# Side-chain swaps in an antibody Fv against a Streptomyces ASCH domain-containing protein

The target was an ASCH domain-containing protein from Streptomyces: MTMTSIEPVFEIDGQRYEAGDRVRFPRAATRKDRARIYEITEAGPDGITAEVDGCRYQLSRGDIAAIGIVHADQK

The starting Fv, numbered sequentially along its heavy (H:) and light (L:) chains, was: VH: QVQLVQSGAEVKKPGASVKVSCKAFGYTFIYYYIHWVRQAPGQGLEWVGWIFPGDGDINYAQKFQGRVTMTRDTSISTAYMELSRLRSDDTAVYYCARARKFLHSLDIWGQGTMVTVSS VL: DIQMTQSPSSVSASVGDRVTIACRASESVGAYLNWYQQRPGKAPQLLIYAANLLHSGVPSRFSGSGSGTDFTLTINSLQPEDFATYYCQQYHSGPHTFGGGTKLEIK

Predicted structure:
């Protein structure tokens, strides 16, 4: 087994995201979605699953590039 | 499979109202915007508005403000668009479409409902 | 309201041709731009979102480019099924206006 197995981490623009992280989507289409904090429940090289209020959203790398992603706990 | 199924064609006289339904299958109805878009015969697409079924929030094109009402019944996963005080230039196919989360890109469309307004 | 202007309004082309369709917004819409295909008698189908991202299942001969006010849809190596009407739509702000459409006809 190589150490290059699929990792449960999504990386974009030098930032790493994994399950349990709290995030915002600063370029989402609506103000409501931009203000909302989501929790990542799954992450991998091709995208993430984000959750709020029991709702899960699968987001591809292309989707995330379009809507942006930032850690919600950073200033 | 994800789909939207609309009510059947309507023929109306000027001054009447029409209510078109749009039933969602295969996904969680309350988490995705539903847009309404119309197309007059031989013409282009015209945005009418959207509803968010989760809370009932709406946004209408100014042209339709005061004549359109968008509602939903979450217990049967169905969105509605009602257009009142119909006139002949409201003759069109009316589509409902589901927006992708976060992007307002309409990835699932209903089959369309022809509404004909004639005297 | 943001006005969306498409050009040309129609174009005739042959199978195998490369076609470019333009869409211009009256004010900046950033990358908030969709492209749709509508075949005769059918509902529209999403082709491109966020100006340049292919929707799932869309053939790679379709591509989108642009940002701000000027956008293009390019179809490389036209196929018989590509003869349809194409619409841009901005979703930067409501109302989410469509362009007037470009009808692609077989030459």
């Amino acid at each position: 087994m190589t150490m290059t197995s699929i990792e449960p981490v999504f990386e974009i623009d030098g930032q790493r995201y994994e399950a349990g992280d709290r995030v915002r989507f600063p370029r989402a289409a609506t103000r409501k979605d931009r203000a909302r904090i989501y929790e990542i429940t799954e992450a991998g090289p091709d995208g993430i699953t984000a959750e709020v209020d029991g709702c899960r959203y699968q987001l591809s790398r292309g989707d995330i590039a379009a809507i942006g992603i930032v850690h919600a706990d950073q200033k | 499979q994800v789909q939207l199924v609309q009510s059947g064609a309507e023929v109306k006289k000027p001054g009447a109202s029409v209510k078109v339904s749009c039933k969602a299958f295969g996904y969680t109805f309350i988490y995705y915007y539903i847009h309404w878009v119309r197309q007059a015969p031989g013409q282009g697409l015209e945005w009418v508005g959207w509803i968010f079924p989760g809370d009932g929030d709406i946004n209408y094109a100014q042209k339709f403000q005061g004549r359109v009402t968008m509602t939903r019944d979450t217990s049967i996963s169905t969105a509605y668009m009602e257009l009142s005080r119909l006139r002949s230039d409201d003759t069109a196919v009316y589509y409902c479409a589901r927006a992708r989360k976060f992007l307002h890109s309409l990835d699932i469309w209903g089959q369309g409902t022809m509404v004909t307004v004639s005297s | 309201d943001i006005q969306m202007t498409q050009s040309p309004s129609s174009v005739s082309a042959s199978v195998g041709d490369r076609v470019t369709i333009a869409c211009r917004a009256s004010e900046s819409v950033g990358a908030y731009l969709n492209w749709y295909q509508q075949r005769p008698g059918k509902a529209p189908q999403l082709l491109i979102y966020a100006a340049n991202l292919l929707h799932s299942g869309v053939p790679s001969r379709f591509s989108g480019s642009g940002s701000g006010t000027d956008f293009t849809l390019t179809i490389n190596s036209l196929q018989p099924e590509d003869f349809a009407t194409y619409y841009c739509q901005q979703y930067h702000s409501g109302p989410h206006t469509f362009g007037g459409g470009t009808k692609l006809e077989i030459k």

Every structure and binding outcome here was computed from a model, not measured.

## H:H104M

Following H:H104M, the Fv was predicted to bind much more tightly than the starting design. Histidine and methionine both lay against the target's Ala29 and Thr30, but the flexible, nonpolar methionine may have fitted that loop better. Nearby, H:Phe102 gained a backbone hydrogen bond to target Asp33. This mutant became the working design.

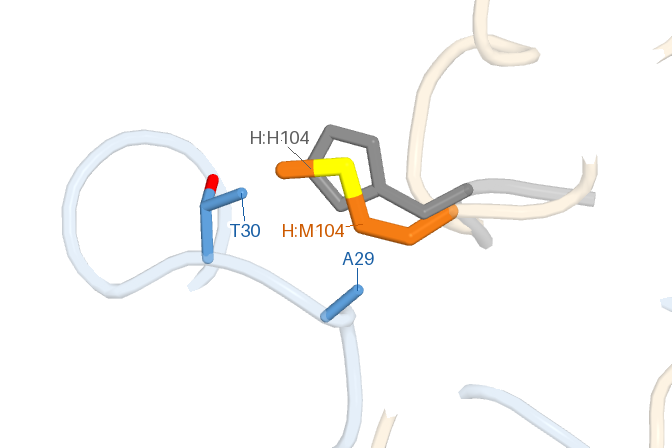
H:H104M beside target Ala29 and Thr30, with the old side chain gray, the new one orange and target residues blue. Only one of the repeated predictions is pictured each time, with dashes for its possible hydrogen bonds; the text goes by what most predictions agree on, which may be fewer bonds.

## H:I58T/H:M104H

The change H:I58T/H:M104H greatly loosened the predicted hold. Neither residue at H:58 made steady contact with the target, while the bond from H:Phe102 to target Asp33 disappeared again. Given the previous mutant, losing methionine was the likely cause, and H:Met104 stayed.

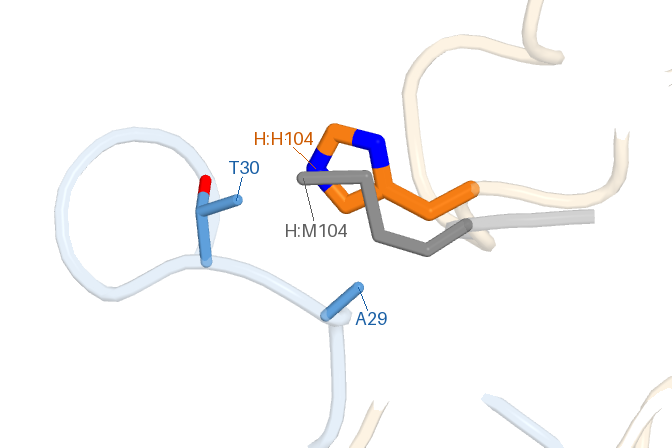
H:M104H beside target Ala29 and Thr30.

## H:D57K/H:K101I

H:D57K/H:K101I was expected to weaken the complex greatly. In the working design, H:Asp57 formed a salt bridge with target Lys32, and H:Lys101 formed one with target Asp33. Reversing one charge and removing the other would preclude both bridges, but the mutant could not be placed reliably on the target, so the cause remained uncertain. Neither swap was kept.

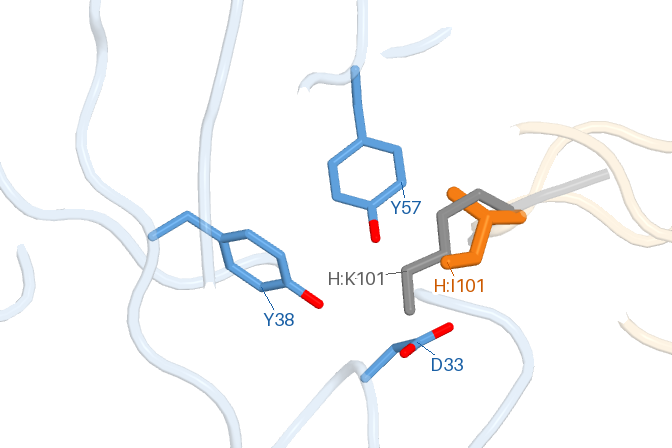
H:K101I with target Asp33, Tyr38 and Tyr57.

## H:F102Y

Against the working design, H:F102Y was computed to bind far more weakly. H:Phe102, in the third heavy-chain binding loop (CDR-H3), occupied a largely hydrophobic pocket formed by target Phe25, Ala28, Asp33, Tyr38, Tyr57, Leu59 and Ile67. Tyrosine lost the Phe25 contact and the backbone hydrogen bond to Asp33, suggesting that its hydroxyl was poorly accommodated. The swap was dropped.

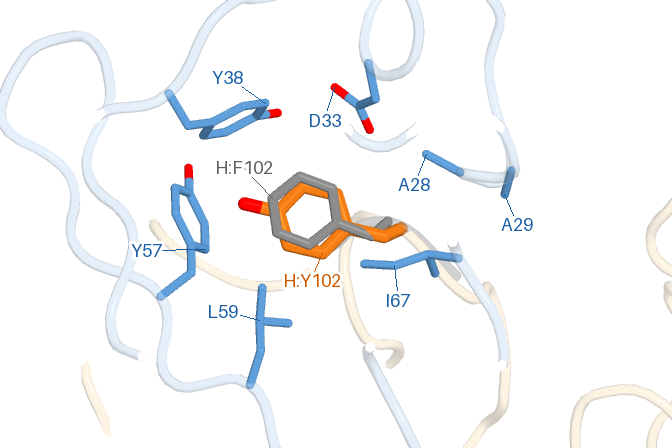
H:F102Y among target Asp33, Tyr38, Tyr57, Leu59 and Ile67.

## H:F102W

With H:F102W built in, the Fv was a looser predicted partner. Tryptophan reached the same pocket residues and hydrogen-bonded to target Tyr38, but the backbone bond to target Asp33 was lost, as was the bridge from H:Asp57 to target Lys32. The larger ring may have nudged neighboring loops out of position. The working design was unchanged.

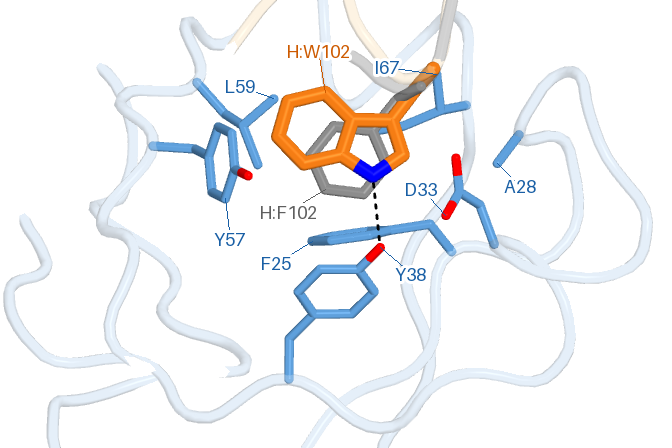
H:F102W among target Phe25, Asp33, Tyr38 and Tyr57.

## H:G54H/H:F102L

Following H:G54H/H:F102L, modelled binding was tighter. In CDR-H2, H:His54 reached target Cys55, where glycine had made no lasting contact. The smaller H:Leu102 gave up target Ala28 and Tyr57 but stayed in the pocket and kept the backbone-to-backbone hydrogen bond with target Ala29. H:Lys101 also gained a hydrogen bond to target Tyr38. This mutant alone could not divide the credit, and both swaps entered the working design.

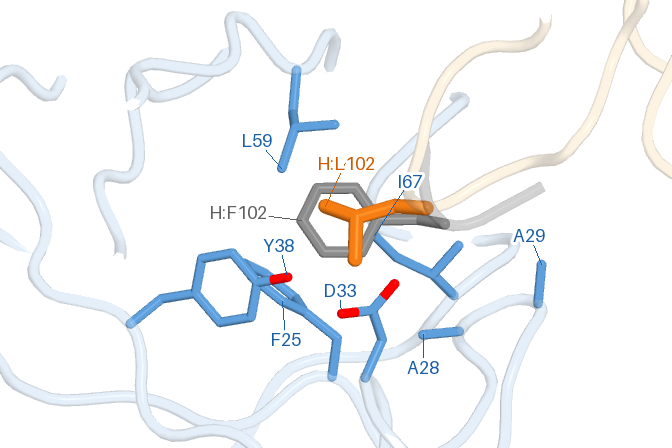
H:F102L among target Phe25, Ala29, Tyr38, Leu59 and Ile67.

## H:L102I/L:Y49T

The computed effect of H:L102I/L:Y49T was a much looser hold. Isoleucine remained in the pocket, trading target Asp33 for Ala28 and Tyr57, while H:Lys101 lost its bond to target Tyr38. The framework residue L:Tyr49 had hydrogen-bonded to Asp63 on a target helix, which threonine was apparently too short to reach. Either the altered branching or the missing tyrosine could have hurt, and both swaps were discarded.

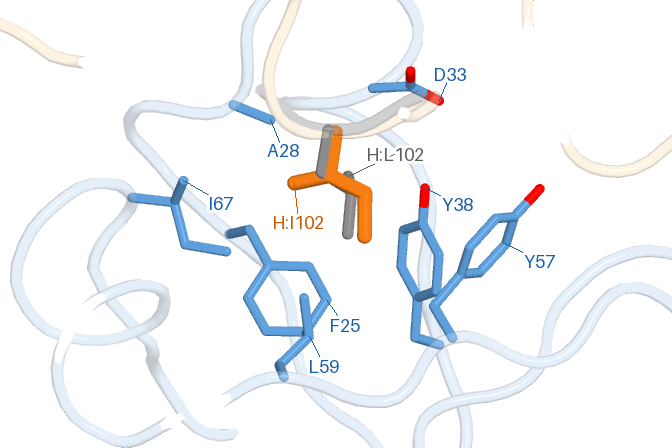
H:L102I among target Phe25, Ala28, Asp33 and Tyr57.

## H:K101R

H:K101R was expected to leave the complex about as stable as before. Arginine preserved lysine's contacts with target Asp33, Tyr38 and Tyr57, adding a salt bridge to Asp53 and a hydrogen bond to Tyr57. It also brought its positive charge near target Arg36, which may have offset those gains. Lysine stayed.

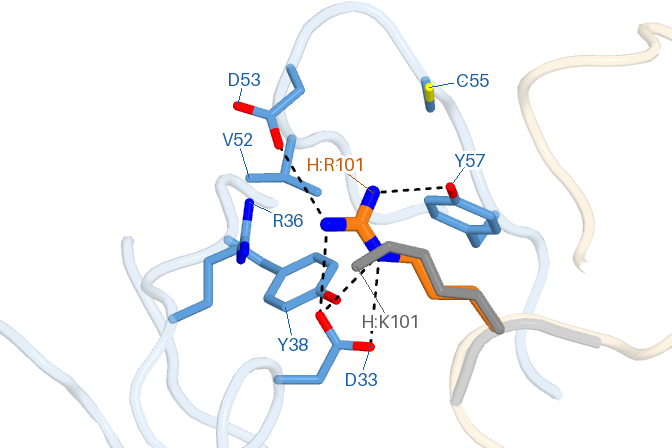
H:K101R with target Asp33, Arg36, Tyr38, Asp53 and Tyr57.

## H:R100N/H:S105N

Compared with the working design, H:R100N/H:S105N gave stronger predicted binding. H:Arg100 had formed a salt bridge with target Asp63, whereas asparagine only grazed target Tyr57. Position H:105 had no stable target contact before or after. H:Leu102 picked up target Tyr57, and H:Leu103 lost target Ile67. These contacts did not readily explain the gain, though CDR-H3 may have settled differently. Both swaps were carried forward.

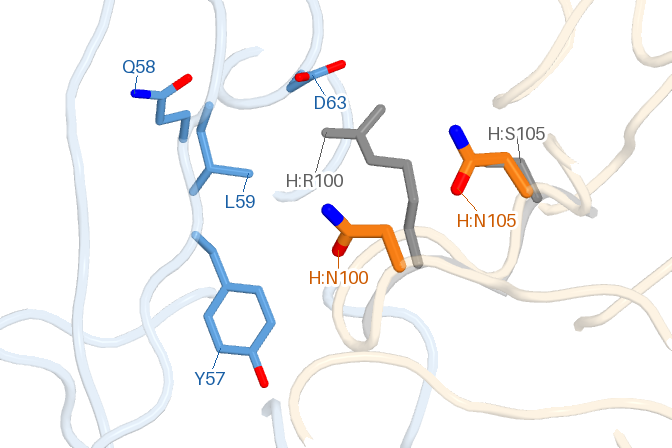
H:R100N/H:S105N with target Tyr57, Gln58, Leu59 and Asp63.

## H:Y31H/L:Y32E

Introducing H:Y31H/L:Y32E made the Fv a looser partner in the model. Histidine at H:31 retained target Cys55 and Tyr57 but lost tyrosine's packing against Arg56 and its hydrogen bond to the Gly54 backbone. L:Tyr32 had rested on target Arg27 and bonded to its backbone, while glutamate merely brushed the area despite its complementary charge. Either loss could have mattered, and both tyrosines stayed.

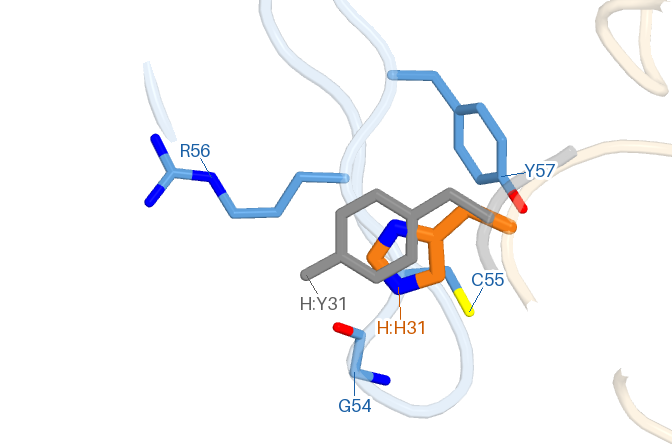
H:Y31H beside target Gly54, Cys55, Arg56 and Tyr57.

## H:L102M/L:Y32M

After H:L102M/L:Y32M, the Fv was predicted to bind less tightly. H:Met102 kept most pocket contacts, exchanging target Asp33 for Ala28. L:Met32 only skimmed target Arg27 and lacked a hydroxyl to bond with its backbone. That made the light-chain swap a plausible, though unproven, cause. Neither was adopted.

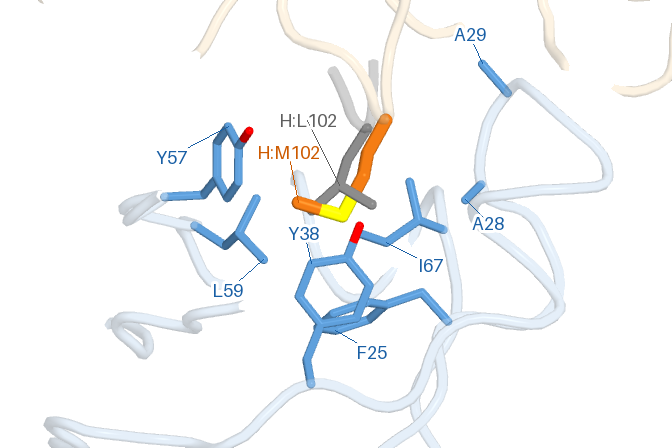
H:L102M among target Phe25, Ala28, Tyr38 and Leu59.

## L:Y32G/L:L53D

The change L:Y32G/L:L53D left a far looser predicted hold. Glycine removed the contacts with target Arg27. L:Leu53 had sat against Gly62 on the target helix, whereas aspartate made only glancing contact with Ala66. A negative charge may also have been unwelcome on a helix carrying target Asp63. The mutant was set aside.

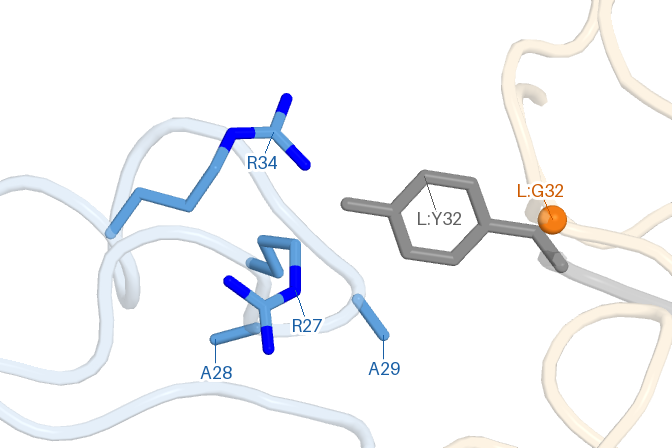
L:Y32G with target Arg27, Ala28, Ala29 and Arg34.

## H:Y31F/H:L103N

H:Y31F/H:L103N was expected to weaken the complex substantially. H:Phe31 still lay against target Cys55 and Arg56, but the hydrogen bonds to Gly54 and Tyr57 were gone. H:Leu103 had pressed against target Asp63, which the polar asparagine scarcely reached. Lost bonding and poorer packing may both have contributed, and the working design stood.

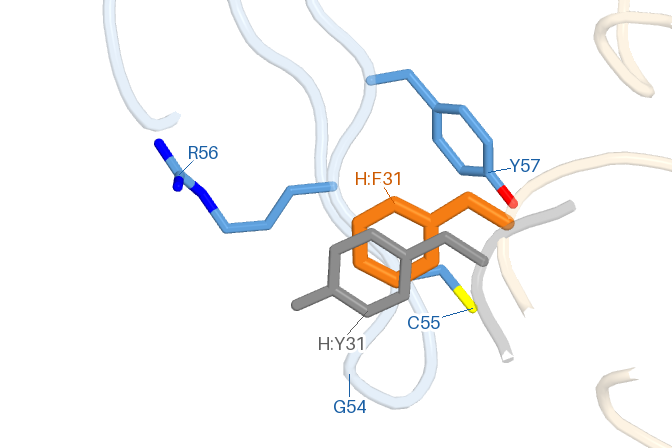
H:Y31F beside target Gly54, Cys55, Arg56 and Tyr57.

## H:K101P/L:H92K

Next to the working design, H:K101P/L:H92K was roughly equivalent in predicted binding. Proline kept contact with target Tyr57 but gave up the salt bridge to Asp33 and the hydrogen bond to Tyr38. Neither residue at L:92 engaged the target consistently. The polar contacts of H:Lys101 therefore seemed dispensable here, unless proline's rigidity or the second swap compensated. The pair was not retained.

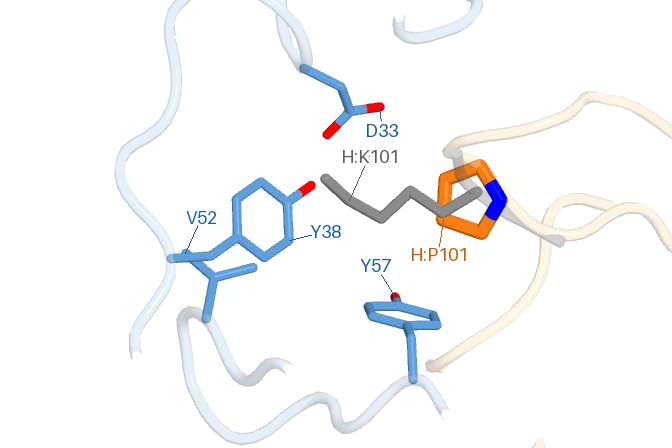
H:K101P with target Asp33, Tyr38, Val52 and Tyr57.

## H:L103I/L:Y49F

With H:L103I/L:Y49F in place, the Fv was modelled as a looser partner. Isoleucine touched target Asp63 as leucine had. L:Phe49, lacking the hydroxyl, lost the hydrogen bond to Asp63 and leaned on target Ala66, while L:Leu53 shifted from target Gly62 to Ala66. The missing bond was a plausible cause, although the swaps were not separated. Both were dropped.

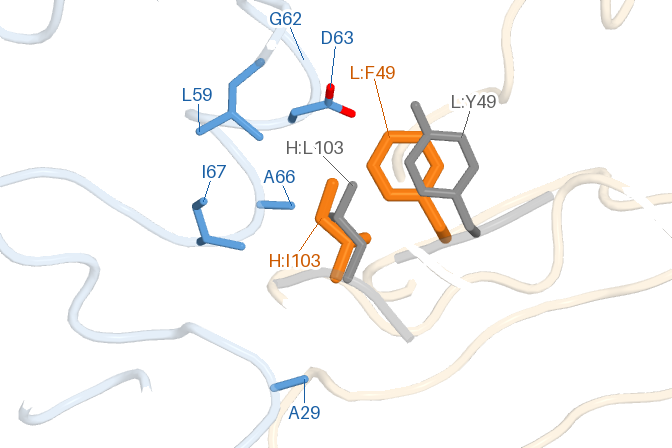
H:L103I/L:Y49F with target Gly62, Asp63, Ala66 and Ile67.

## H:L102F

Following H:L102F, computed binding was weaker. Phenylalanine kept most pocket contacts but lost target Asp33. Farther away, H:Tyr31 lost its hydrogen bonds to target Gly54 and Tyr57, and H:His54 lost its bond to the backbone of target Asp53. This single swap favored leucine in this setting, perhaps because its smaller size let the other loops seat better. H:Leu102 stayed.

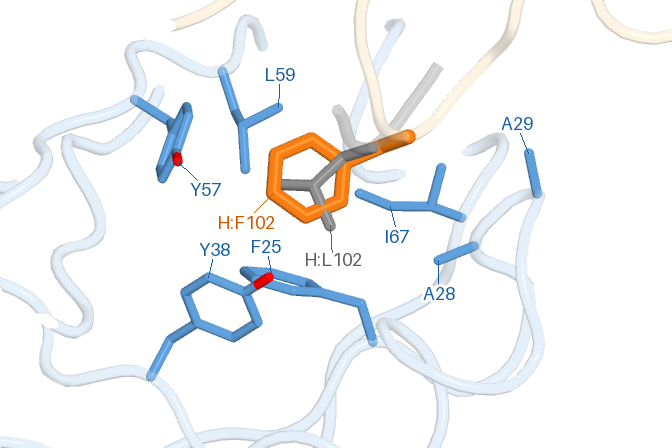
H:L102F among target Phe25, Tyr38, Tyr57, Leu59 and Ile67.

## The final design and what the target wants

The best design in the series carried H:G54H/H:R100N/H:F102L/H:H104M/H:S105N. Its interface was modelled with confidence, and it was predicted to bind far more tightly than the start.

Its sequence was: VH: QVQLVQSGAEVKKPGASVKVSCKAFGYTFIYYYIHWVRQAPGQGLEWVGWIFPHDGDINYAQKFQGRVTMTRDTSISTAYMELSRLRSDDTAVYYCARANKLLMNLDIWGQGTMVTVSS VL: DIQMTQSPSSVSASVGDRVTIACRASESVGAYLNWYQQRPGKAPQLLIYAANLLHSGVPSRFSGSGSGTDFTLTINSLQPEDFATYYCQQYHSGPHTFGGGTKLEIK

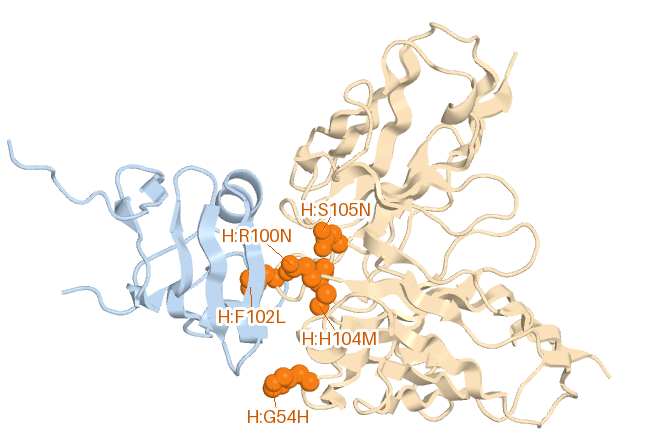
The final complex, with the target pale blue, the Fv pale orange and side chains that differ from the start as orange spheres.

The predictions favored a hydrophobic center in CDR-H3. Leucine at H:102 suited the pocket around target Phe25, Tyr38, Leu59 and Ile67 better than phenylalanine, which in turn beat tryptophan and tyrosine. Methionine at H:104, against target Ala29, gave the clearest gain from a single swap.

Around that center, the models favored tyrosines able to hydrogen-bond: H:Tyr31 to the backbone of target Gly54, L:Tyr32 to that of target Arg27, and L:Tyr49 to target Asp63. The best design also held leucines at H:103 and L:53 against the target helix, histidine at H:54 against target Cys55, and asparagines at H:100 and H:105. The evidence for all of these came from paired swaps. Position H:101 appeared more tolerant, with lysine, arginine and proline each touching target Tyr57.

The predictions argued against aromatic rings at H:102, histidine at H:104, replacing those three tyrosines, putting small polar residues at H:103 or L:53, and combining a charge reversal at H:57 with isoleucine at H:101.